The target is a PPOX class F420-dependent enzyme from Anaerolineae.

Target sequence: MAKIPNSHRGLLEGPVFVTLVTTMPDGQPQASPVWALLDGDDIIINTAVGRQKDKNLQNNPKTTLVAINPDNPYSYLEVRGEVADRIEDDEQTIDQMAKLYTGNDKYYGTVTPEDQREVRVTYRIRPKKVIAN

Starting binder sequence: QESPREVMERYLERFRFMAPGQLPPELYERYRDELRRAVERGDEAEFALVLAQAARQAKNPAAFFPPDSDDPFFVRFLARFLQ

In silico complex, binder last:
């Protein structure tokens, strides 16, 4: 089990966007920005059911995350990890992320209109290899 | 599959909803009108630029960015904001 060094944990505690890299069915890497938070040594991301990243992670649980310090681009974190859990229909996590990233206690109804609500899914990603610079 | 106009309209709806809490009223109205005009022209590049300018003026710029979008507009919008 790999640990994220204390010096770099802040890059996964908002408001820094994290690049999530997943694998398409044909093997092509797909990269997209996400919000993230830490739960112990695990990285938590949240998305909507049916997004390409959701489909990709269900098909291939291996993933890589990259977080670059916006104030010092030579300081960055690369995490090679694997999905440890998928929790469908979870709005508690996106609300926690909204608090960290925007200051709002709720995601729907403060950050995003209620009529744009989607089913939220949470992924727990367990680090296997951590590279910190 | 969303057309470019549909993407812009979705982001404009989000802007109208959350941006009044993020921007002074005069700036909100100016950016709203500029964004609306970009939609009418079908100018996605102008729309992304104006939206990024608005986000830089916000109390909490992250409110402007959907947390998990994988559409091509989002990447262009984020890139403009970081420049």
């Amino acid at each position: 089990m790999a640990k994220i060094p204390n010096s770099h944990r802040g890059l996964l505690e908002g408001p820094v966007f994290v690049t999530l890299v997943t694998t398409m069915p044909d093997g092509q890497p797909q990269a997209s920005p996400v919000w993230a938070l830490l739960d112990g040594d695990d990285i938590i991301i949240n998305t909507a059911v049916g997004r390409q990243k959701d489909k990709n992670l269900q098909n291939n649980p291996k993933t890589t995350l990259v977080a670059i310090n916006p104030d010092n681009p030579y300081s960055y974190l690369e995490v090679r990890g694997e999905v440890a859990d998928r929790i469908e229909d979870d709005e508690q996590t996106i609300d926690q992320m909204a608090k960290l990233y925007t200051g709002n206690d709720k995601y729907y109804g403060t950050v995003t209109p209620e009529d744009q609500r989607e089913v939220r899914v949470t992924y727990r990603i367990r680090p296997k290899k951590v590279i910190a610079n | 599959q969303e057309s470019p106009r549909e993407v812009m309209e979705r982001y404009l709806e989000r802007f109208r909803f959350m941006a009044p809490g993020q921007l002074p009223p005069e700036l909100y109205e100016r950016y709203r009108d500029e964004l609306r005009r970009a939609v009418e022209r079908g100018d996605e590049a102008e729309f992304a630029l104006v939206l990024a300018q608005a986000a830089r003026q916000a109390k909490n710029p992250a409110a402007f960015f959907p947390p998990d979008s994988d559409d091509p507009f989002f990447v262009r919008f984020l890139a403009r904001f970081l420049q």

All structures and outcomes described here were computed, and none has been tested by experiment.

## R14M and N60H

In the starting binder, R14 on helix 1 hydrogen-bonded to target T112, while the loop residue N60 lay against target T102 and hydrogen-bonded to its backbone. With R14M and N60H together, predicted binding was about the same, and the starting sequence remained the working design.

M14 only grazed target Q116, and H60 rested on target T102 and G103. Both original hydrogen bonds were gone, as was one from binder E13 to Q116. Added packing may have offset these losses.

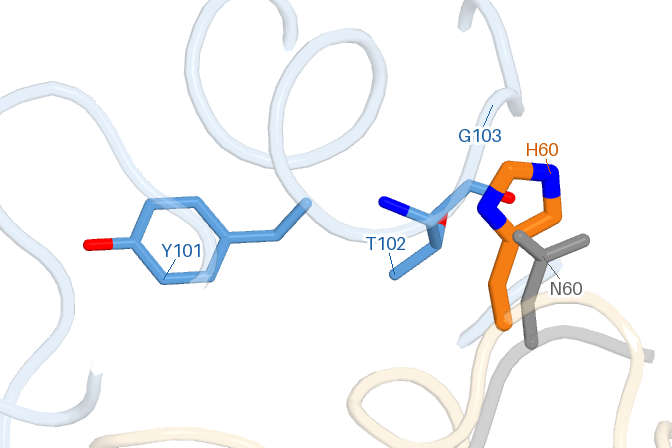
N60H beside target Y101, T102 and G103, with the old side chain in gray, the new one in orange and target residues in blue. The close-ups each come from a single predicted structure, whose polar contacts are dashed; the text counts only contacts that most of the models share.

## R14F and P66K

R14F replaced the arginine bonded to target T112, and P66K replaced a loop proline that brushed target F17 and Y107. This variant came out behind in the prediction and was dropped.

The binder could not be placed reliably on the target. Phenylalanine cannot supply arginine's hydrogen bond, and lysine would loosen a loop that proline restrains, so either could have been responsible.

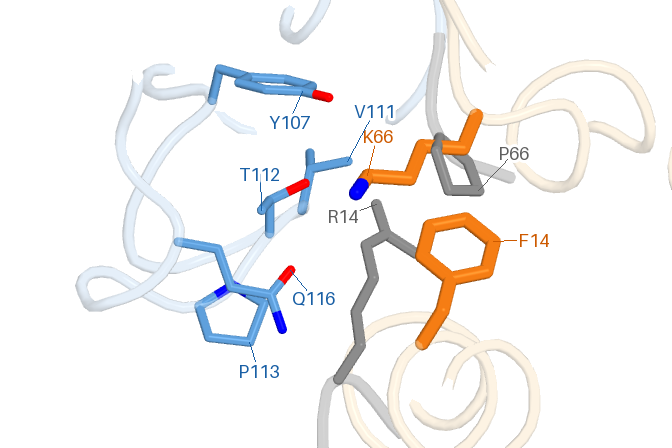
R14F and P66K with target Y107, V111, T112, P113 and Q116.

## R14M and P66V

The same two binder positions changed, with methionine replacing the partner of target T112 and valine replacing the proline near target F17 and Y107. The pair was predicted to bind more weakly than the working design.

Its binding mode was uncertain. R14M had been tolerated alongside N60H, which casts some suspicion on losing the proline, although H60 could have masked a cost in that earlier variant.

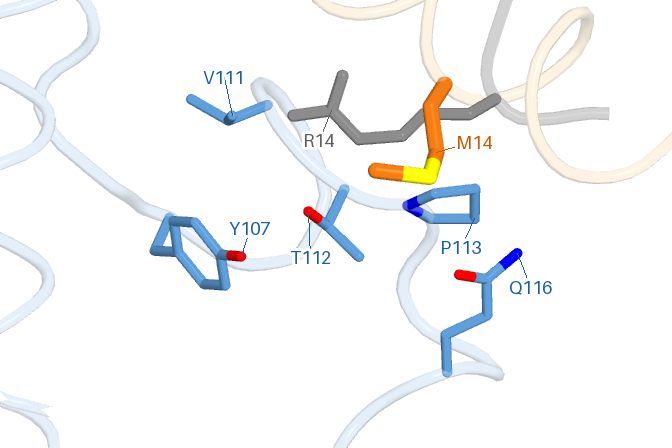
R14M with target Y107, V111, T112, P113 and Q116.

## M18V and D68E

M18V shortened a helix 1 side chain that lay against target V111. D68E lengthened a loop aspartate that formed salt bridges with target R51 and R120 and hydrogen bonds with T47 and the A48 backbone, while its own backbone bonded to R51 and K53. The prediction put this variant behind.

No dependable complex emerged. Glutamate keeps the charge, but its extra methylene could push the carboxylate out of register with these partners. The valine may also have contributed.

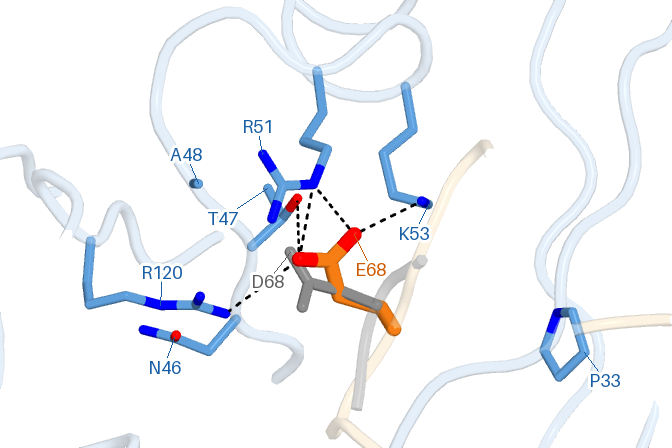
D68E among target T47, A48, R51, K53 and R120.

## M18A and P67G

M18A trimmed the methionine touching target V111. P67G removed a loop proline that sat against target W35, I94 and Y107 and shared a backbone hydrogen bond with W35. Predicted to bind more tightly, this variant became the working design.

A18 made only glancing contact with target T110 and V111. G67 kept the W35 bond and added one from its backbone to Y107. Next door, binder D68 gained a salt bridge to target K53 but lost its bond to A48, and binder L78 picked up target F17. Glycine may have let the loop settle more favorably, though neither mutation was tried alone.

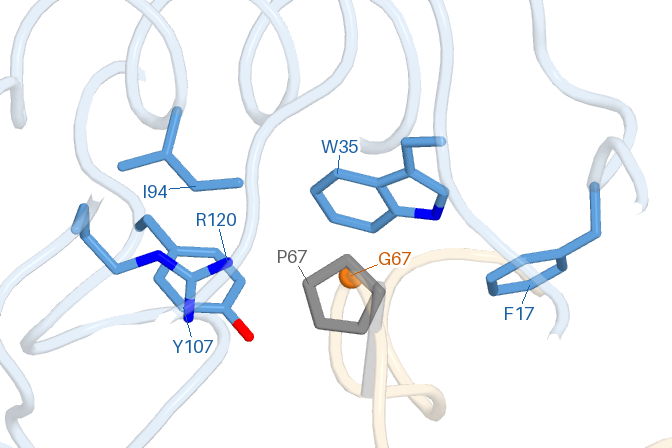
P67G with target F17, W35, I94, Y107 and R120.

## D68W

Binder D68 now paired with target R51, K53 and R120 and hydrogen-bonded to T47. Changing it alone, by D68W, left the variant far behind in the prediction.

The model found no convincing placement for the binder. A bulky, neutral indole cannot balance three basic side chains and probably does not fit among them.

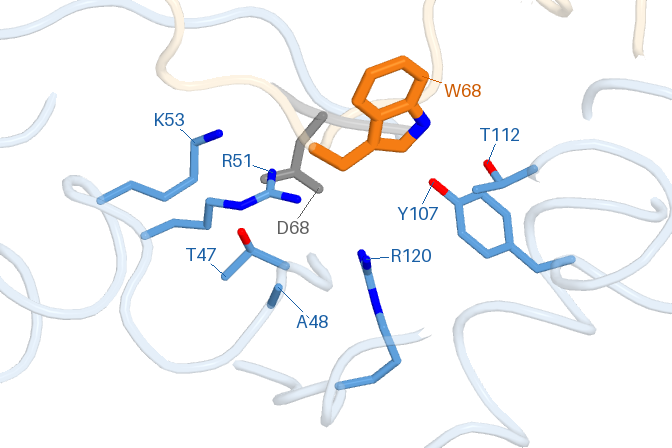
D68W near target T47, R51, K53 and R120.

## N60H

N60H was next made by itself, replacing the binder asparagine that touched target T102 and hydrogen-bonded to its backbone. The variant came out ahead in the prediction, and H60 joined A18 and G67 in the working design.

Histidine stayed against T102 without the hydrogen bond. Its ring may cover that surface better, but the contacts offer no clear explanation. The earlier tie could mean that R14M had cancelled a benefit, although the background also differed.

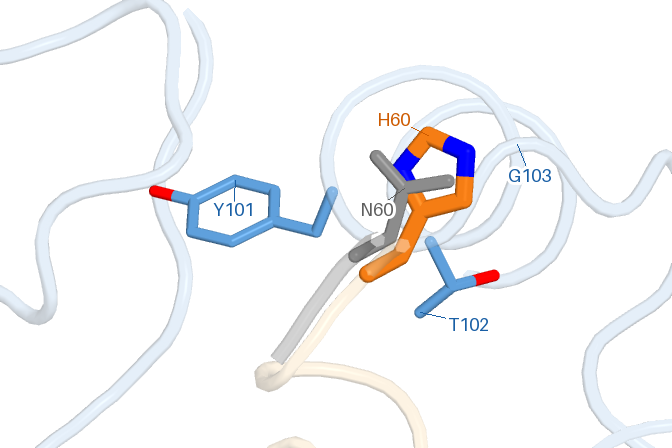
N60H next to target Y101, T102 and G103.

## S69N and V75P

S69N altered a loop serine that skimmed target R51 and K53, and V75P altered a helix 4 valine resting on target P33. Together they were predicted to bind much more weakly.

The binder's position became uncertain. Proline lacks the amide hydrogen used in helical bonding and may have distorted helix 4, while asparagine may have disturbed the loop beside D68.

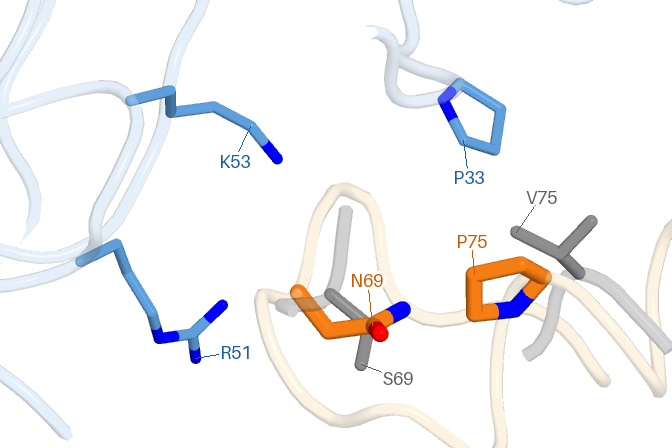
S69N and V75P with target P33, R51 and K53.

## D70Q

In the working design, the loop residue D70 lay against target R51, hydrogen-bonded to the backbone of Q52 and formed a salt bridge with K53. D70Q fell far behind in the prediction.

Glutamine preserved the R51 contact and the Q52 bond but lost the salt bridge. That points to the negative charge as the important feature, although glutamine's greater length could matter too.

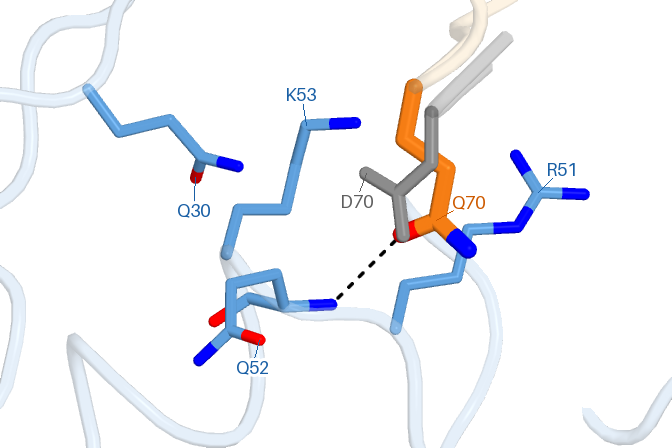
D70Q with target Q30, R51, Q52 and K53.

## D70V

D70V put a branched hydrophobic residue in place of the same aspartate, the partner of target R51, Q52 and K53. This variant, too, was predicted to bind far more weakly.

Valine merely brushed target S32 and K53, with neither hydrogen bond nor salt bridge. Both replacements were consistent with this basic patch favoring a carboxylate at binder position 70.

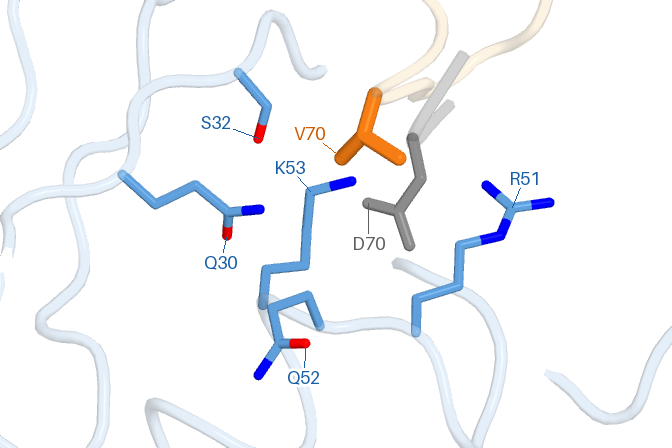
D70V with target S32, R51, Q52 and K53.

## A63G and D68E

A63G removed a loop methyl group touching target T102. D68E extended the aspartate that lay against target V34 and T47 and paired with R51, K53 and R120. In the prediction, the variant trailed the working design by a wide margin.

No reliable arrangement was found. Glutamate had now fared poorly with two different companion mutations, suggesting that reach matters as well as charge, though it was never isolated.

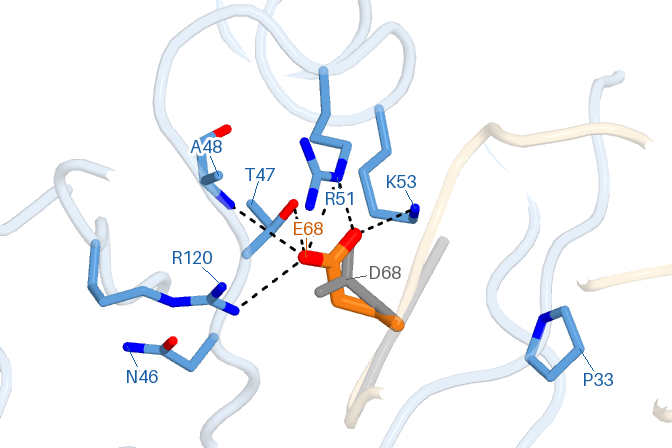
D68E with target N46, T47, R51, K53 and R120.

## R10Q and A62F

R10Q changed a helix 1 arginine that lay along target Q116 and bonded to it through the binder backbone. A62F enlarged a loop alanine nestled against target Y101. Predicted binding was much weaker.

Q10 hardly reached Q116, and F62 met target F17 instead of Y101. Binder Q22 gained a hydrogen bond to the target T102 backbone. The ring may have been too large for alanine's place, but the diminished Q116 contact is also a plausible cause.

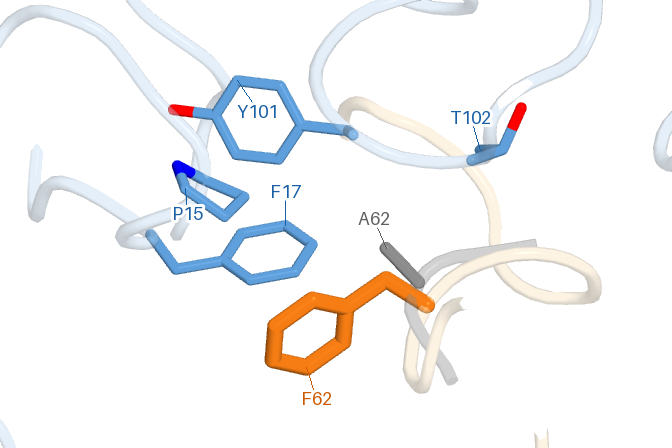
A62F with target P15, F17, Y101 and T102.

## S69T

S69T added one methyl group to the binder serine between D68 and D70, which only lightly touched target R51 and K53. The variant came out far behind in the prediction.

Threonine grazed the same residues plus target S32, so the contacts do not account for the drop. Perhaps its branching disfavored the loop shape that presents both aspartates.

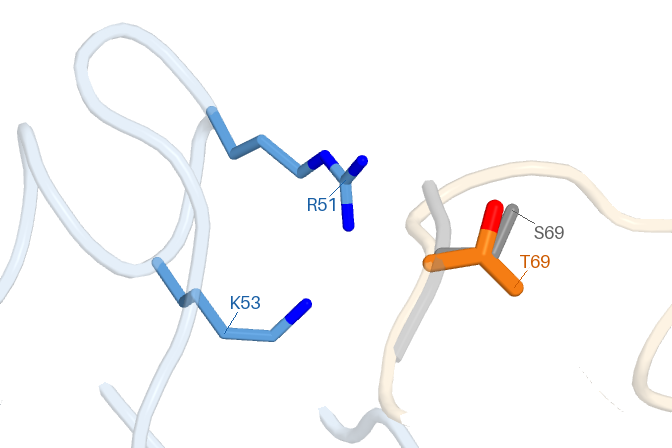
S69T beside target R51 and K53.

## F17K and D68Q

Binder F17 on helix 1 covered target G109, T110, T112 and P113, while D68 engaged target T47, R51, K53 and R120. Combining F17K with D68Q gave a variant predicted to bind far more weakly.

The complex was poorly defined. Glutamine cannot form salt bridges, and lysine brought a charge to an uncharged stretch of target loop. Losing D68 had accompanied poor results before, so the lysine's share remained unknown.

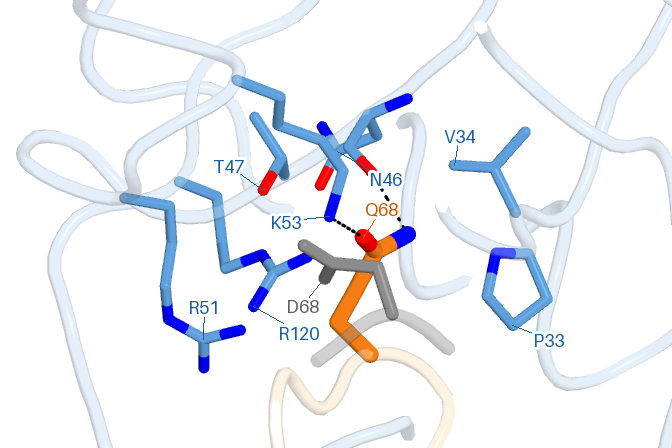
D68Q with target V34, T47, R51, K53 and R120.

## R14F and L78F

R14F removed an arginine that now hydrogen-bonded to both target T112 and the V111 backbone. L78F enlarged a helix 4 leucine lying on target F17 and P33. The prediction placed this pair well behind the working design.

Again the binder had no trustworthy position. The lost hydrogen bonds, crowding by the larger residue at 78, or both could explain this.

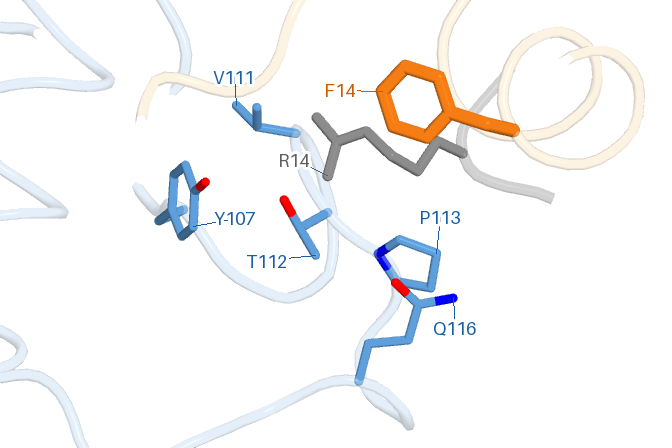
R14F with target Y107, V111, T112, P113 and Q116.

## F17V and F73L

F17V shrank the binder side chain covering target G109, T110, T112 and P113. F73L changed a helix 4 residue with no persistent target contact. This variant was predicted to bind much more tightly and became the working design.

V17 retained G109, T110 and P113, and L73 still made no steady contact. Binder D68 added packing against target R51, while binder F65 lost touch with target F17. Valine may have let helix 1 seat better, or leucine may have improved the binder's internal packing; the contacts could not settle which.

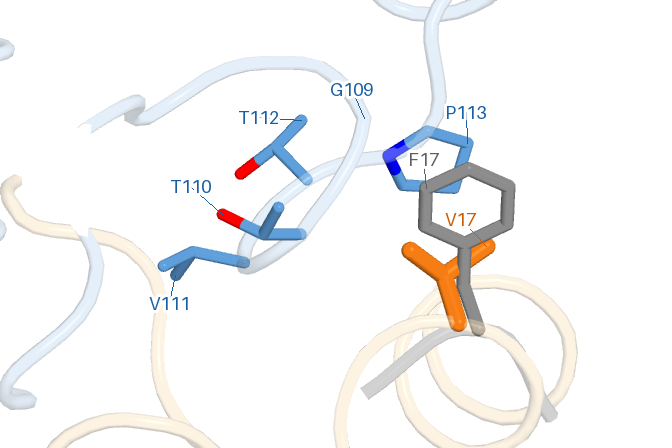
F17V against target G109, T110, V111, T112 and P113.

## What the target wants

The best design carried F17V, M18A, N60H, P67G and F73L. It had a confidently modelled interface and came out far ahead of the start in the prediction.

Final binder sequence: QESPREVMERYLERFRVAAPGQLPPELYERYRDELRRAVERGDEAEFALVLAQAARQAKHPAAFFPGDSDDPLFVRFLARFLQ

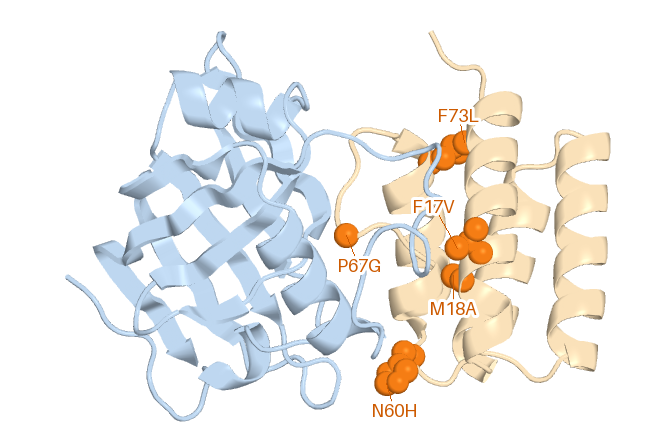
The whole final complex, with the target in pale blue, the binder in pale orange and side chains that differ from the start as orange spheres.

Above all, the predictions favor two aspartates in the binder loop: D68 against target T47, R51, K53 and R120, and D70 against R51, Q52 and K53. They favor serine between them and, with its paired mutation as a caveat, glycine at 67, whose backbone bonds to target W35 and Y107.

Along target G109 to Q116, the favored helix 1 keeps R10 and R14 for hydrogen bonding and carries smaller hydrophobic residues at 17 and 18. Target Y101 to G103 is met by H60 and the compact A62 and A63. Hydrophobic F74, V75 and L78 on helix 4 cover target P33, with F74 and L78 also reaching target F17.

The clearest things to avoid, in these predictions, are tryptophan at binder position 68, neutral residues at 70 and threonine at 69. Evidence from paired mutations also argues against glutamate or glutamine at 68, replacing P66, proline at 75, and phenylalanine at 14, 62 or 78.